Fitting an antibody to an archaeal DUF5611 domain

A site that mixes exposed hydrophobic side chains with charged groups and open backbone poses a double problem: a binder must cover the nonpolar surface while compensating polar groups for the water they lose. Such a site, on an archaeal DUF5611 domain-containing protein, was the target of an antibody Fv. All structures and effects on binding were computed rather than measured.

Target sequence: MWDLMQEYDIRRGHHKNIEGDRLPELVREIFGKVNQMDDGFLETSFGALDMLRIKPQDKKVILVDTKMNPGVDEATAGDTIRKYNEFLQRATGFSAKERSKRIQKKAKEGAQ

Starting antibody: VH: EVTLKESGPALVKPTQTLTLTCTFSGFSLDNVRVMLGWIRQPPGKALEWLANIIWNDGKVYNPSLKNRLTISKDTSKNQVVLTMTNMDPVDTATYYCARVYPGRDVVWGQGTMVTVSS VL: DIQMTQSPSSLSASVGDRVTITCLASEDISKYLAWYQQKPGKAPKLLIYAASTLQSGVPSRFSGSGSGTDYTLTISSLQPEDFATYYCQQLYSTRWTFGGGTKVEIK

The predicted pose of the binder on its target:
Amino acid sequence: MWDLMQEYDIRRGHHKNIEGDRLPELVREIFGKVNQMDDGFLETSFGALDMLRIKPQDKKVILVDTKMNPGVDEATAGDTIRKYNEFLQRATGFSAKERSKRIQKKAKEGAQ
Amino acid sequence: EVTLKESGPALVKPTQTLTLTCTFSGFSLDNVRVMLGWIRQPPGKALEWLANIIWNDGKVYNPSLKNRLTISKDTSKNQVVLTMTNMDPVDTATYYCARVYPGRDVVWGQGTMVTVSS
Amino acid sequence: DIQMTQSPSSLSASVGDRVTITCLASEDISKYLAWYQQKPGKAPKLLIYAASTLQSGVPSRFSGSGSGTDYTLTISSLQPEDFATYYCQQLYSTRWTFGGGTKVEIK
Repeated sequence: MWDLMQEYDIRRGHHKNIEGDRLPELVREIFGKVNQMDDGFLETSFGALDMLRIKPQDKKVILVDTKMNPGVDEATAGDTIRKYNEFLQRATGFSAKERSKRIQKKAKEGAQ
Repeated sequence: EVTLKESGPALVKPTQTLTLTCTFSGFSLDNVRVMLGWIRQPPGKALEWLANIIWNDGKVYNPSLKNRLTISKDTSKNQVVLTMTNMDPVDTATYYCARVYPGRDVVWGQGTMVTVSS
Repeated sequence: DIQMTQSPSSLSASVGDRVTITCLASEDISKYLAWYQQKPGKAPKLLIYAASTLQSGVPSRFSGSGSGTDYTLTISSLQPEDFATYYCQQLYSTRWTFGGGTKVEIK
């Protein structure tokens, strides 16, 4: 079981699209279900994601906590990636390629 | 065919930062079932895991070394990079990258020997 | 972290002997376990994955068994080329851990 916590940047001005009920509605739309947790995280599951937890940290960053099961079949694995990337693109305003480049840039800067 | 190859300096001075690159082919890291990581082995000693990275840029580090390690990937180049700061002679080892596909296989690179000496 | 306790740390054996090496995991790893053979100066070579599945090209004298926390590598009839160090690795966790190794030496 692969457990990870990540931070994703939100494109400037995009936080308005996830304020209030918009983020829970987006989670339900993409993953089919959502629970509001006492610690302020939204929680769901889908495909290879045995747990997906989501919380805006501020207007610039969203926190994403996952537990992944790599033992799923090929179709489930593919659908999980598509839904995860669709969610993050709509929530942050950045494509998967843009998010990866931003993470890579931060890693290089931190290593220097 | 799946291949991995480690590259980097063979000799590093104490306190310097080591940068190792794993160049891979024959698979994609855009797969929830795949993990790529780094392992080292000091001469005559057991294997020690260092760091892993997965498809969504999720990463984990050996807790005893986490303040010294940084892992990143560049999927456009089919590369994963490990940086290890403040090298010491005890860090002398062969460094490997490996691709794990749980329930199917594991493929290792040939390894690269890194000596830390004045 | 998941601890892997591998035993024995070394053994001496003769050609033709049956050799058994064990790995104990500190928690259930659901058969996400690999066995490796390593010779001096070489990268580890995968023998067994998913606890019991033989890698292509590996002789049938090698077998793996186990579930939950208890896993075993067996060499049914040791050959001269089998003198090496063997490692187990759990692949269940995001954080990999290895057994300490078993050196198999000629008697």

Numbering runs sequentially along each chain, not by an antibody scheme, and residues without a heavy-chain or light-chain label belong to the target. Each trial modified the best design so far, called the baseline.

The first trial combined heavy-chain Asn31→Leu + light-chain Tyr92→Leu. The asparagine grazed Ile81, while the tyrosine lay against Met1 and shared a backbone hydrogen bond with it. With these substitutions in place, the binder was predicted to underperform the baseline by far. No reliable pose emerged to explain why.

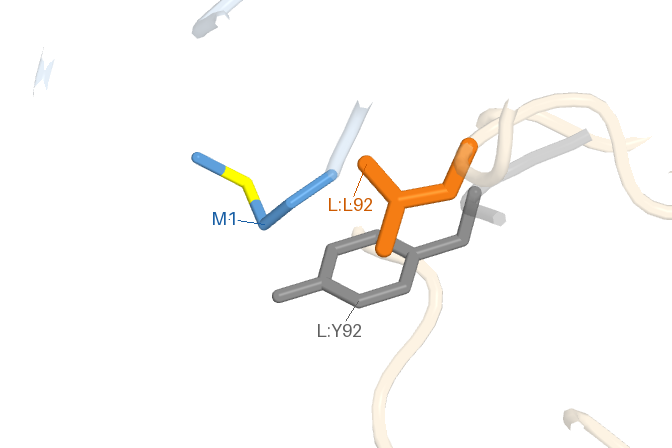
Light-chain Tyr92→Leu beside Met1, with the old side chain gray, the new one orange and the target blue. Each close-up shows one of several predicted models, with close polar atoms joined by dashes; the text counts only contacts that most of the models share.

Heavy-chain Asp57→Thr replaced a residue that hydrogen-bonded to Ser100 and rested against Ser100 and Ile103. Given this substitution, the variant was expected to fall far short of the baseline in binding. Its placement was uncertain, but a neutral, branched side chain may have been a poor stand-in for the carboxylate.

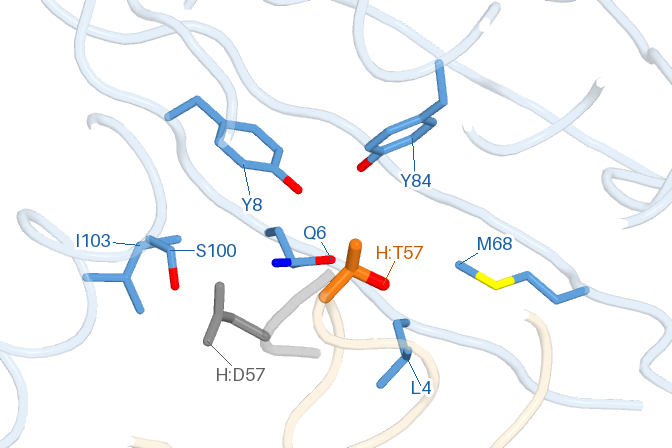
Heavy-chain Asp57→Thr, laid onto the earlier pose, near target Gln6, Ser100 and Ile103.

Next came heavy-chain Arg33→Gly + Trp55→Phe. The arginine touched Pro70 and Ala77, formed a salt bridge with Glu74 and bonded to the Val72 backbone; the tryptophan covered Met68, Ile81 and Tyr84. The predicted affinity trailed far behind the baseline's. No dependable pose resulted, and either reduction in size could have been responsible.

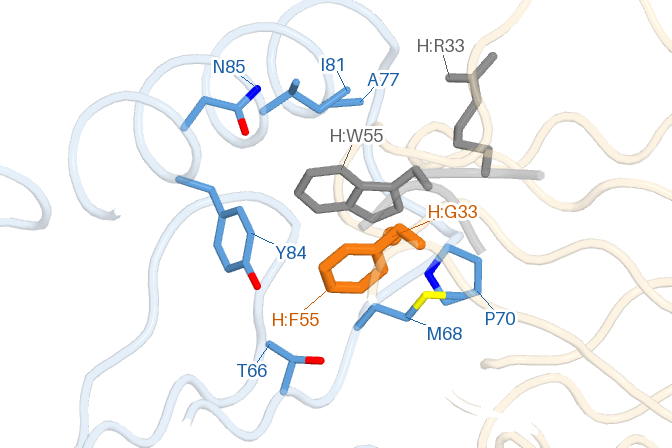
Heavy-chain Arg33→Gly + Trp55→Phe near target Met68, Pro70, Ile81 and Tyr84.

Heavy-chain Arg33→Ile changed the same salt-bridging arginine alone. The modelled complex seemed much more tightly bound and became the baseline. Isoleucine nestled among Trp2, Met68, Pro70, Ala77 and Ile81. This largely nonpolar setting apparently suited a compact, uncharged residue enough to outweigh losing the salt bridge, the packing of heavy-chain Val32 and the bond from heavy-chain Asn56 to Tyr84.

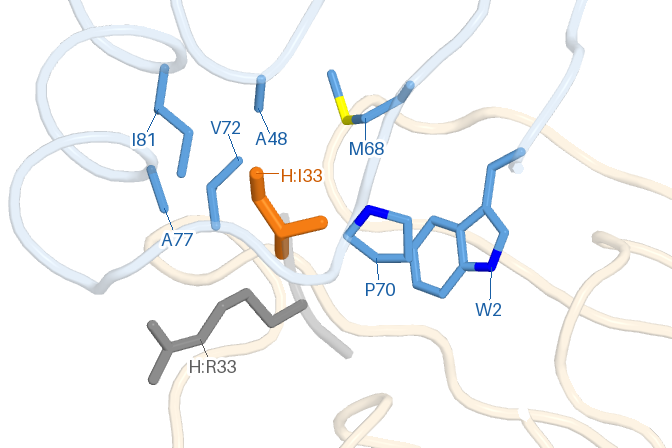
Heavy-chain Arg33→Ile among target Trp2, Met68, Pro70, Ala77 and Ile81.

Heavy-chain Met35→Ile + Trp55→Pro altered the methionine against Trp2 and the tryptophan over Met68, Ile81 and Tyr84. With both in place, the binder greatly underperformed the baseline in the prediction. It could not be placed reliably, though removing the indole and constraining the backbone were plausible costs.

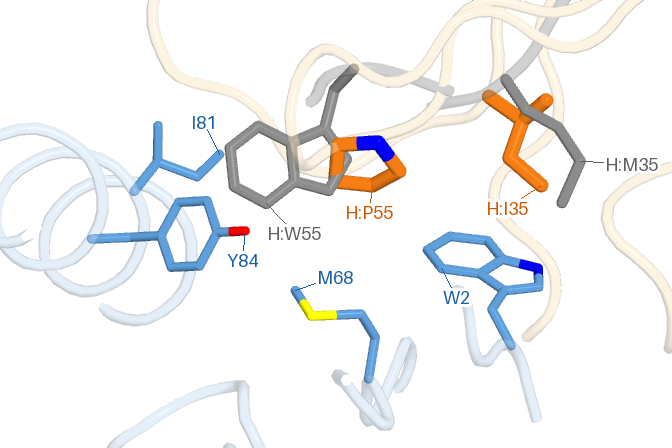
Heavy-chain Met35→Ile + Trp55→Pro near target Trp2, Met68, Ile81 and Tyr84.

In heavy-chain Val32→Leu + Lys59→Met, the outgoing valine only brushed Ile81, and the lysine hydrogen-bonded to Gln104. The variant was expected to surpass the baseline in binding, and both substitutions were kept. Leucine still only brushed Ile81, whereas methionine settled against Ala107. That nonpolar contact may have helped, but neither change was tested alone.

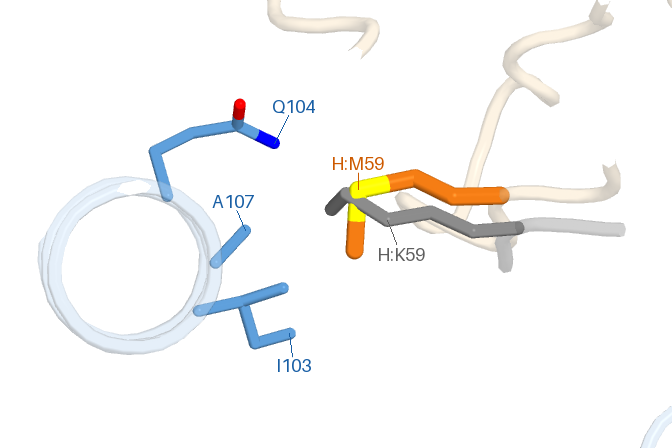
Heavy-chain Lys59→Met beside target Ile103, Gln104 and Ala107.

Heavy-chain Trp55→Phe + Asn56→Val replaced the tryptophan spanning Met68, Ile81 and Tyr84, along with an asparagine that bonded to Gln6 and leaned on Tyr84. The computed affinity fell far below the baseline's. Phenylalanine retained only Met68, and valine skimmed Tyr84 and Asn85 without bonding to Gln6. Lost packing and lost hydrogen bonding may both have contributed.

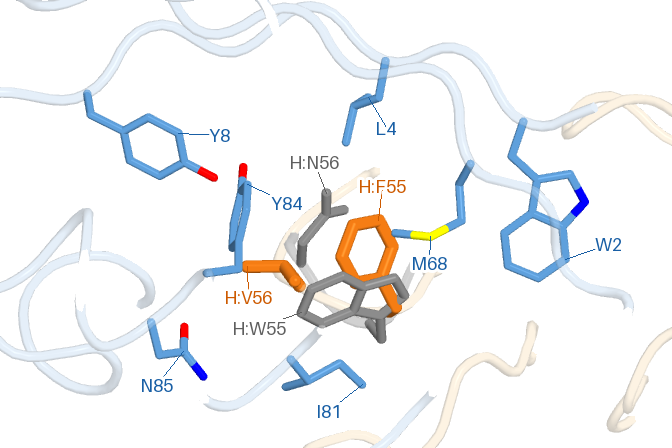
Heavy-chain Trp55→Phe + Asn56→Val near target Met68, Ile81, Tyr84 and Asn85.

Light-chain Tyr32→Ser removed a ring in faint contact with Asn69, Pro70 and Gly71. The modelled complex seemed about as tightly bound, so the baseline stayed. Serine made no lasting contact, suggesting that the ring had contributed little.

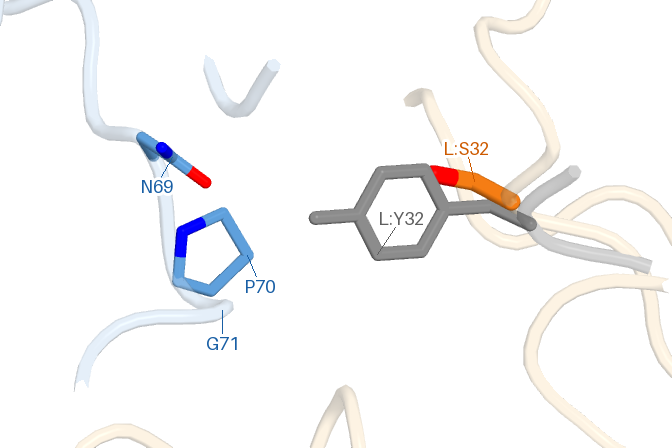
Light-chain Tyr32→Ser beside target Asn69, Pro70 and Gly71.

Heavy-chain Ile33→Asn + Ile54→Leu exchanged the isoleucine amid Trp2, Met68, Pro70, Ala77 and Ile81, and another against Trp2 and Leu4. With these in place, the binder was predicted to outperform the baseline, and it became the new one. Asparagine hydrogen-bonded to the backbone of Pro70 and Val72, while the new leucine scarcely reached Trp2. Heavy-chain Leu32 gained packing against Ala48, Met68 and Ala77. The neighbors seemed to divide the work, asparagine satisfying the target's loop backbone and heavy-chain Leu32 covering nonpolar surface, although either substitution could have enabled this.

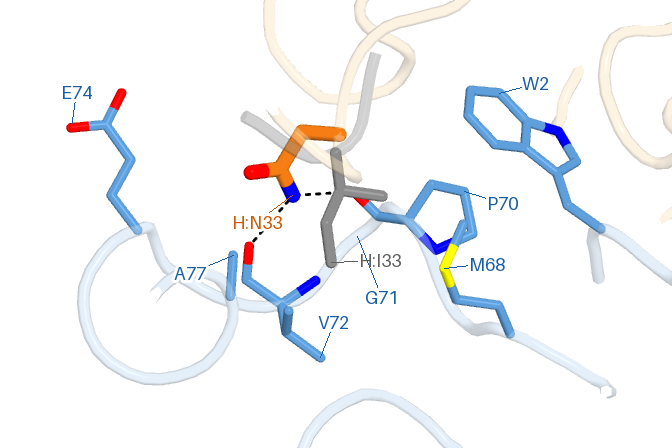
Heavy-chain Ile33→Asn near target Pro70, Gly71, Val72 and Ala77.

Heavy-chain Leu32→Pro + Pro102→Lys changed the leucine now contacting Ala48, Met68, Ala77, Thr80 and Ile81, and a proline against Trp2 and Pro70. The variant was expected to roughly equal the baseline in binding and was not kept. The new proline held Ala48, Ala77 and Ile81, and lysine lay along Pro70 and Gly71. Gains elsewhere, including heavy-chain Val100 against Trp2, may have offset the losses.

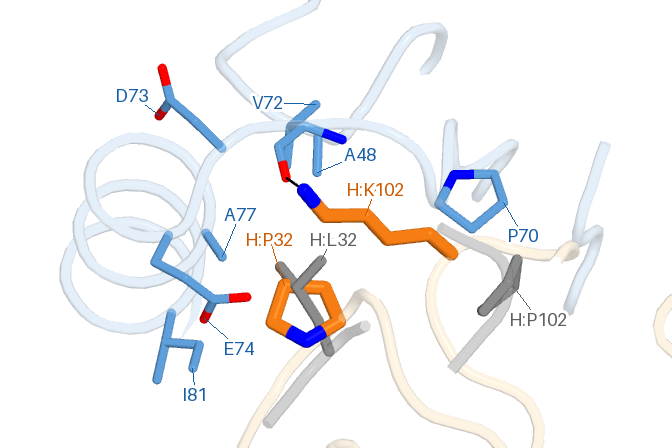
Heavy-chain Leu32→Pro + Pro102→Lys near target Ala48, Pro70, Ala77 and Ile81.

Heavy-chain Met35→Ile + Trp55→Tyr revisited the methionine on Trp2 and the tryptophan on Met68, Ile81 and Tyr84. The predicted affinity trailed the baseline's by a wide margin. Isoleucine still met Trp2, but tyrosine left Ile81 and Tyr84, touching Trp2 and Met68 and bonding to Thr66. Heavy-chain Leu32 also lost Ala48 and Ala77, so poorer coverage of the hydrophobic patch was a likely cause.

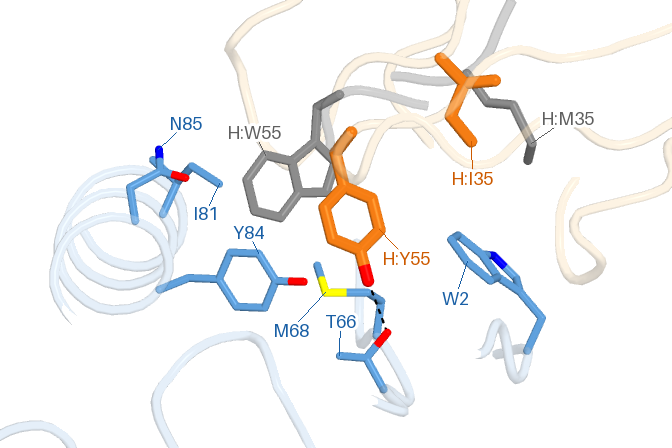
Heavy-chain Met35→Ile + Trp55→Tyr near target Trp2, Thr66, Met68 and Tyr84.

Heavy-chain Leu32→Val + Asn33→Arg restored the starting residues in place of the leucine on that patch and the asparagine bonded to Pro70 and Val72. The modelled complex seemed much more loosely bound. Arginine regained the Glu74 salt bridge and bonded to the loop backbone, but valine merely grazed Ile81, and heavy-chain Asn56 lost bonds to Gln6 and Tyr84. The charge pair apparently could not repay those losses.

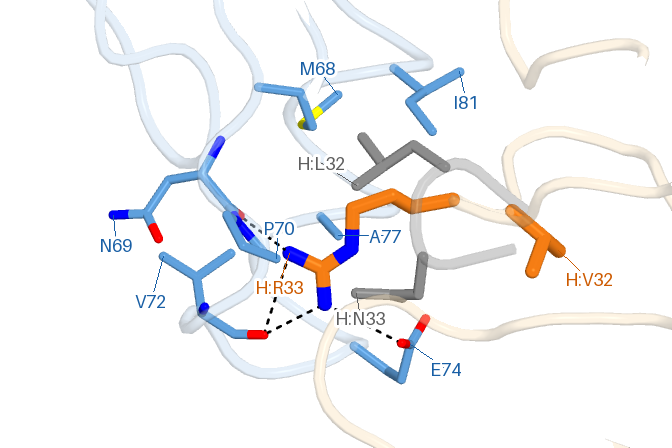
Heavy-chain Leu32→Val + Asn33→Arg near target Pro70, Val72, Glu74 and Ile81.

Heavy-chain Asn56→Asp + light-chain Tyr32→Val replaced an amide bonded to Gln6 and Tyr84 and a tyrosine by then bonded to Asn69. With this pair, the binder was predicted to underperform the baseline severely. Aspartate kept only its backbone bond to Gln6, and valine made no stable contact. Aspartate's added charge and lack of a side-chain donor may have mattered, though its effect was not isolated.

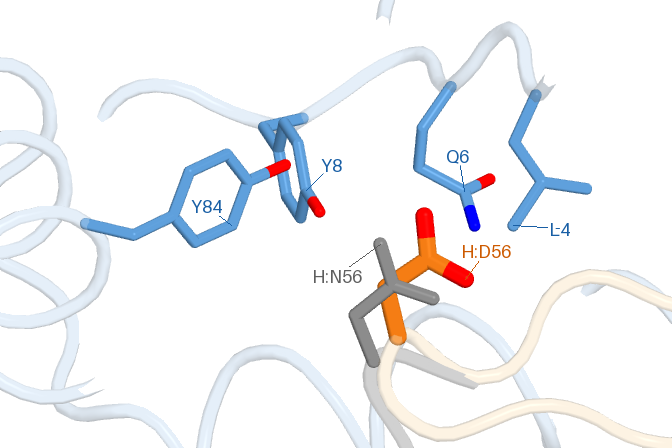
Heavy-chain Asn56→Asp among target Leu4, Gln6, Tyr8 and Tyr84.

Heavy-chain Asn31→Ser + Pro102→Lys altered an asparagine at the fringe of Ile81 and the proline on Trp2 and Pro70. Expected binding about equaled that of the baseline, which was retained. Serine found no steady partner, and lysine again lay along Pro70 and Gly71, suggesting some tolerance at both positions.

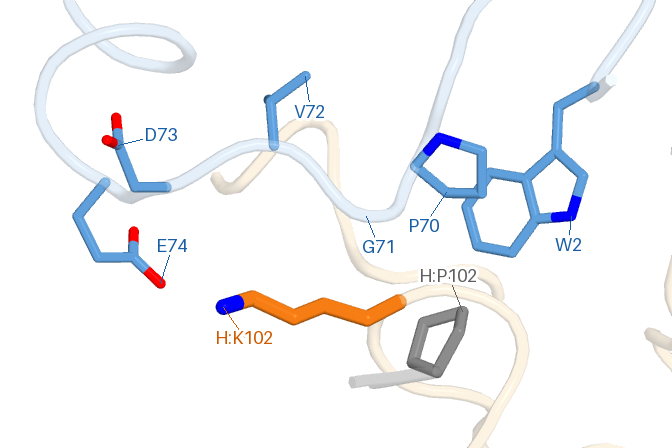
Heavy-chain Pro102→Lys near target Trp2, Pro70 and Gly71.

Heavy-chain Trp55→Tyr + light-chain Thr94→Ile changed the tryptophan on Met68, Ile81 and Tyr84, and a threonine that touched Trp2 and bonded to the Asp3 backbone. The computed affinity trailed the baseline's. Tyrosine preserved the tryptophan's partners this time, and isoleucine touched Trp2 and Leu4. However, the Asp3 bond disappeared, as did side-chain bonds from heavy-chain Asn56 to Gln6 and Tyr84, which may explain the decline.

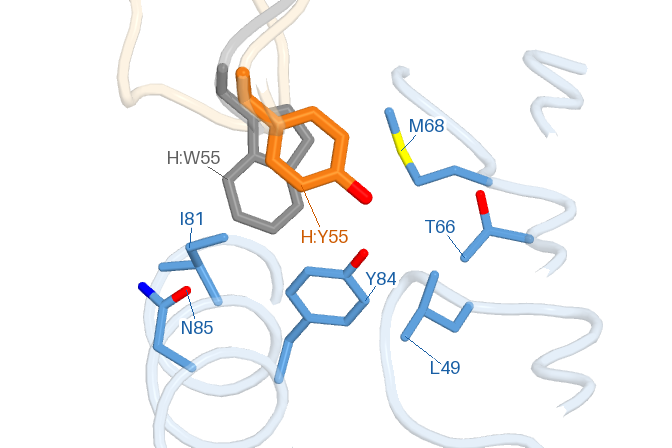
Heavy-chain Trp55→Tyr near target Met68, Ile81 and Tyr84.

Light-chain Leu91→Phe replaced a residue whose backbone hydrogen-bonded to Trp2. The modelled complex seemed about as tightly bound, and the baseline stood. The bond persisted, presumably because it did not depend on the side chain.

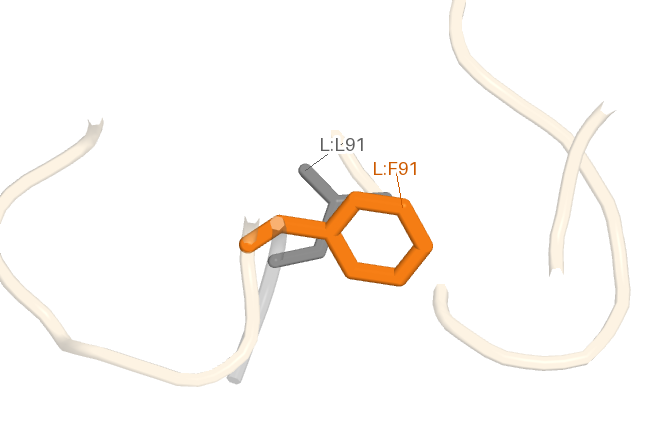
Light-chain Leu91→Phe, with no target residue near enough to be drawn.

Heavy-chain Leu32→Asn + Tyr101→Val exchanged the leucine on the hydrophobic patch and a tyrosine bonded to Glu74. With these in place, the binder was predicted to underperform the baseline by far. Asparagine hardly reached Ile81, valine had no persistent contact, and heavy-chain Asn33 lost its bonds to the target backbone. A polar residue probably suited the patch poorly, although losing the tyrosine may also have counted.

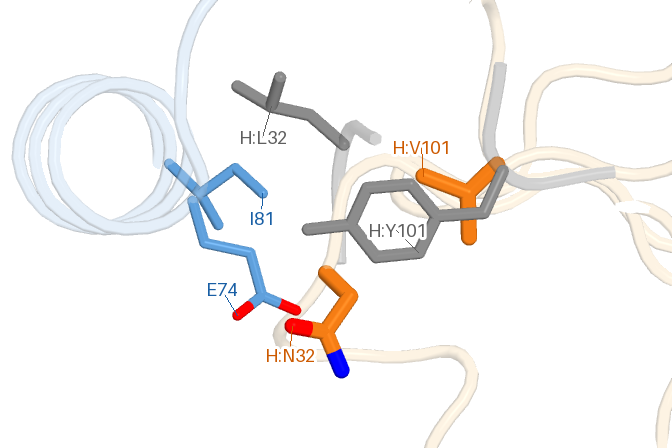
Heavy-chain Leu32→Asn + Tyr101→Val near target Glu74 and Ile81, with the old binder laid onto the new pose.

The best design overall came from the ninth trial and carried heavy-chain Val32→Leu + Arg33→Asn + Ile54→Leu + Lys59→Met, with the light chain unchanged. It was predicted to bind far better than the starting antibody, through a confidently modelled interface.

Final antibody: VH: EVTLKESGPALVKPTQTLTLTCTFSGFSLDNLNVMLGWIRQPPGKALEWLANILWNDGMVYNPSLKNRLTISKDTSKNQVVLTMTNMDPVDTATYYCARVYPGRDVVWGQGTMVTVSS VL: DIQMTQSPSSLSASVGDRVTITCLASEDISKYLAWYQQKPGKAPKLLIYAASTLQSGVPSRFSGSGSGTDYTLTISSLQPEDFATYYCQQLYSTRWTFGGGTKVEIK

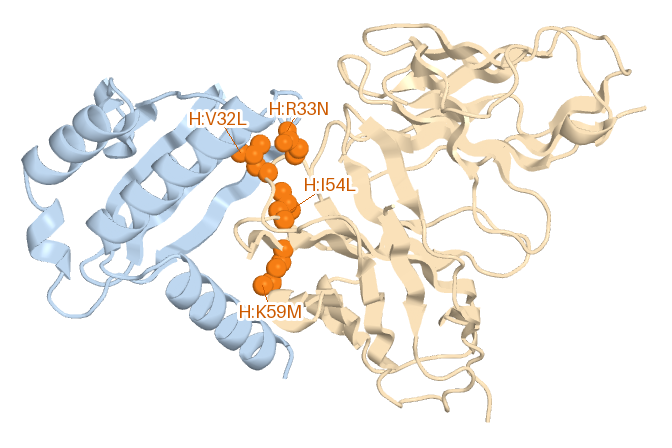
The final complex, with the target pale blue, the binder pale orange and side chains that differ from the start as orange spheres.

The predictions favored hydrophobic cover over Met68, Ala77, Ile81 and Tyr84, supplied by heavy-chain Leu32 and Trp55. Around this core they favored short hydrogen-bonding side chains: heavy-chain Asn33 for the backbone of Pro70 and Val72, heavy-chain Asn56 for Gln6 and Tyr84, and heavy-chain Asp57 for Ser100 and Gln104. Heavy-chain Met59 reached Ala107, while heavy-chain Met35 and light-chain Leu91, Tyr92 and Thr94 held the target's amino terminus.

They disfavored arginine at heavy-chain position 33, despite its salt bridge, and threonine at heavy-chain position 57. Every variant that replaced heavy-chain Trp55 or Asn56 also fared worse, although each carried a second substitution. The preferred binder kept the nonpolar patch covered without giving up the hydrogen bonds at its rim.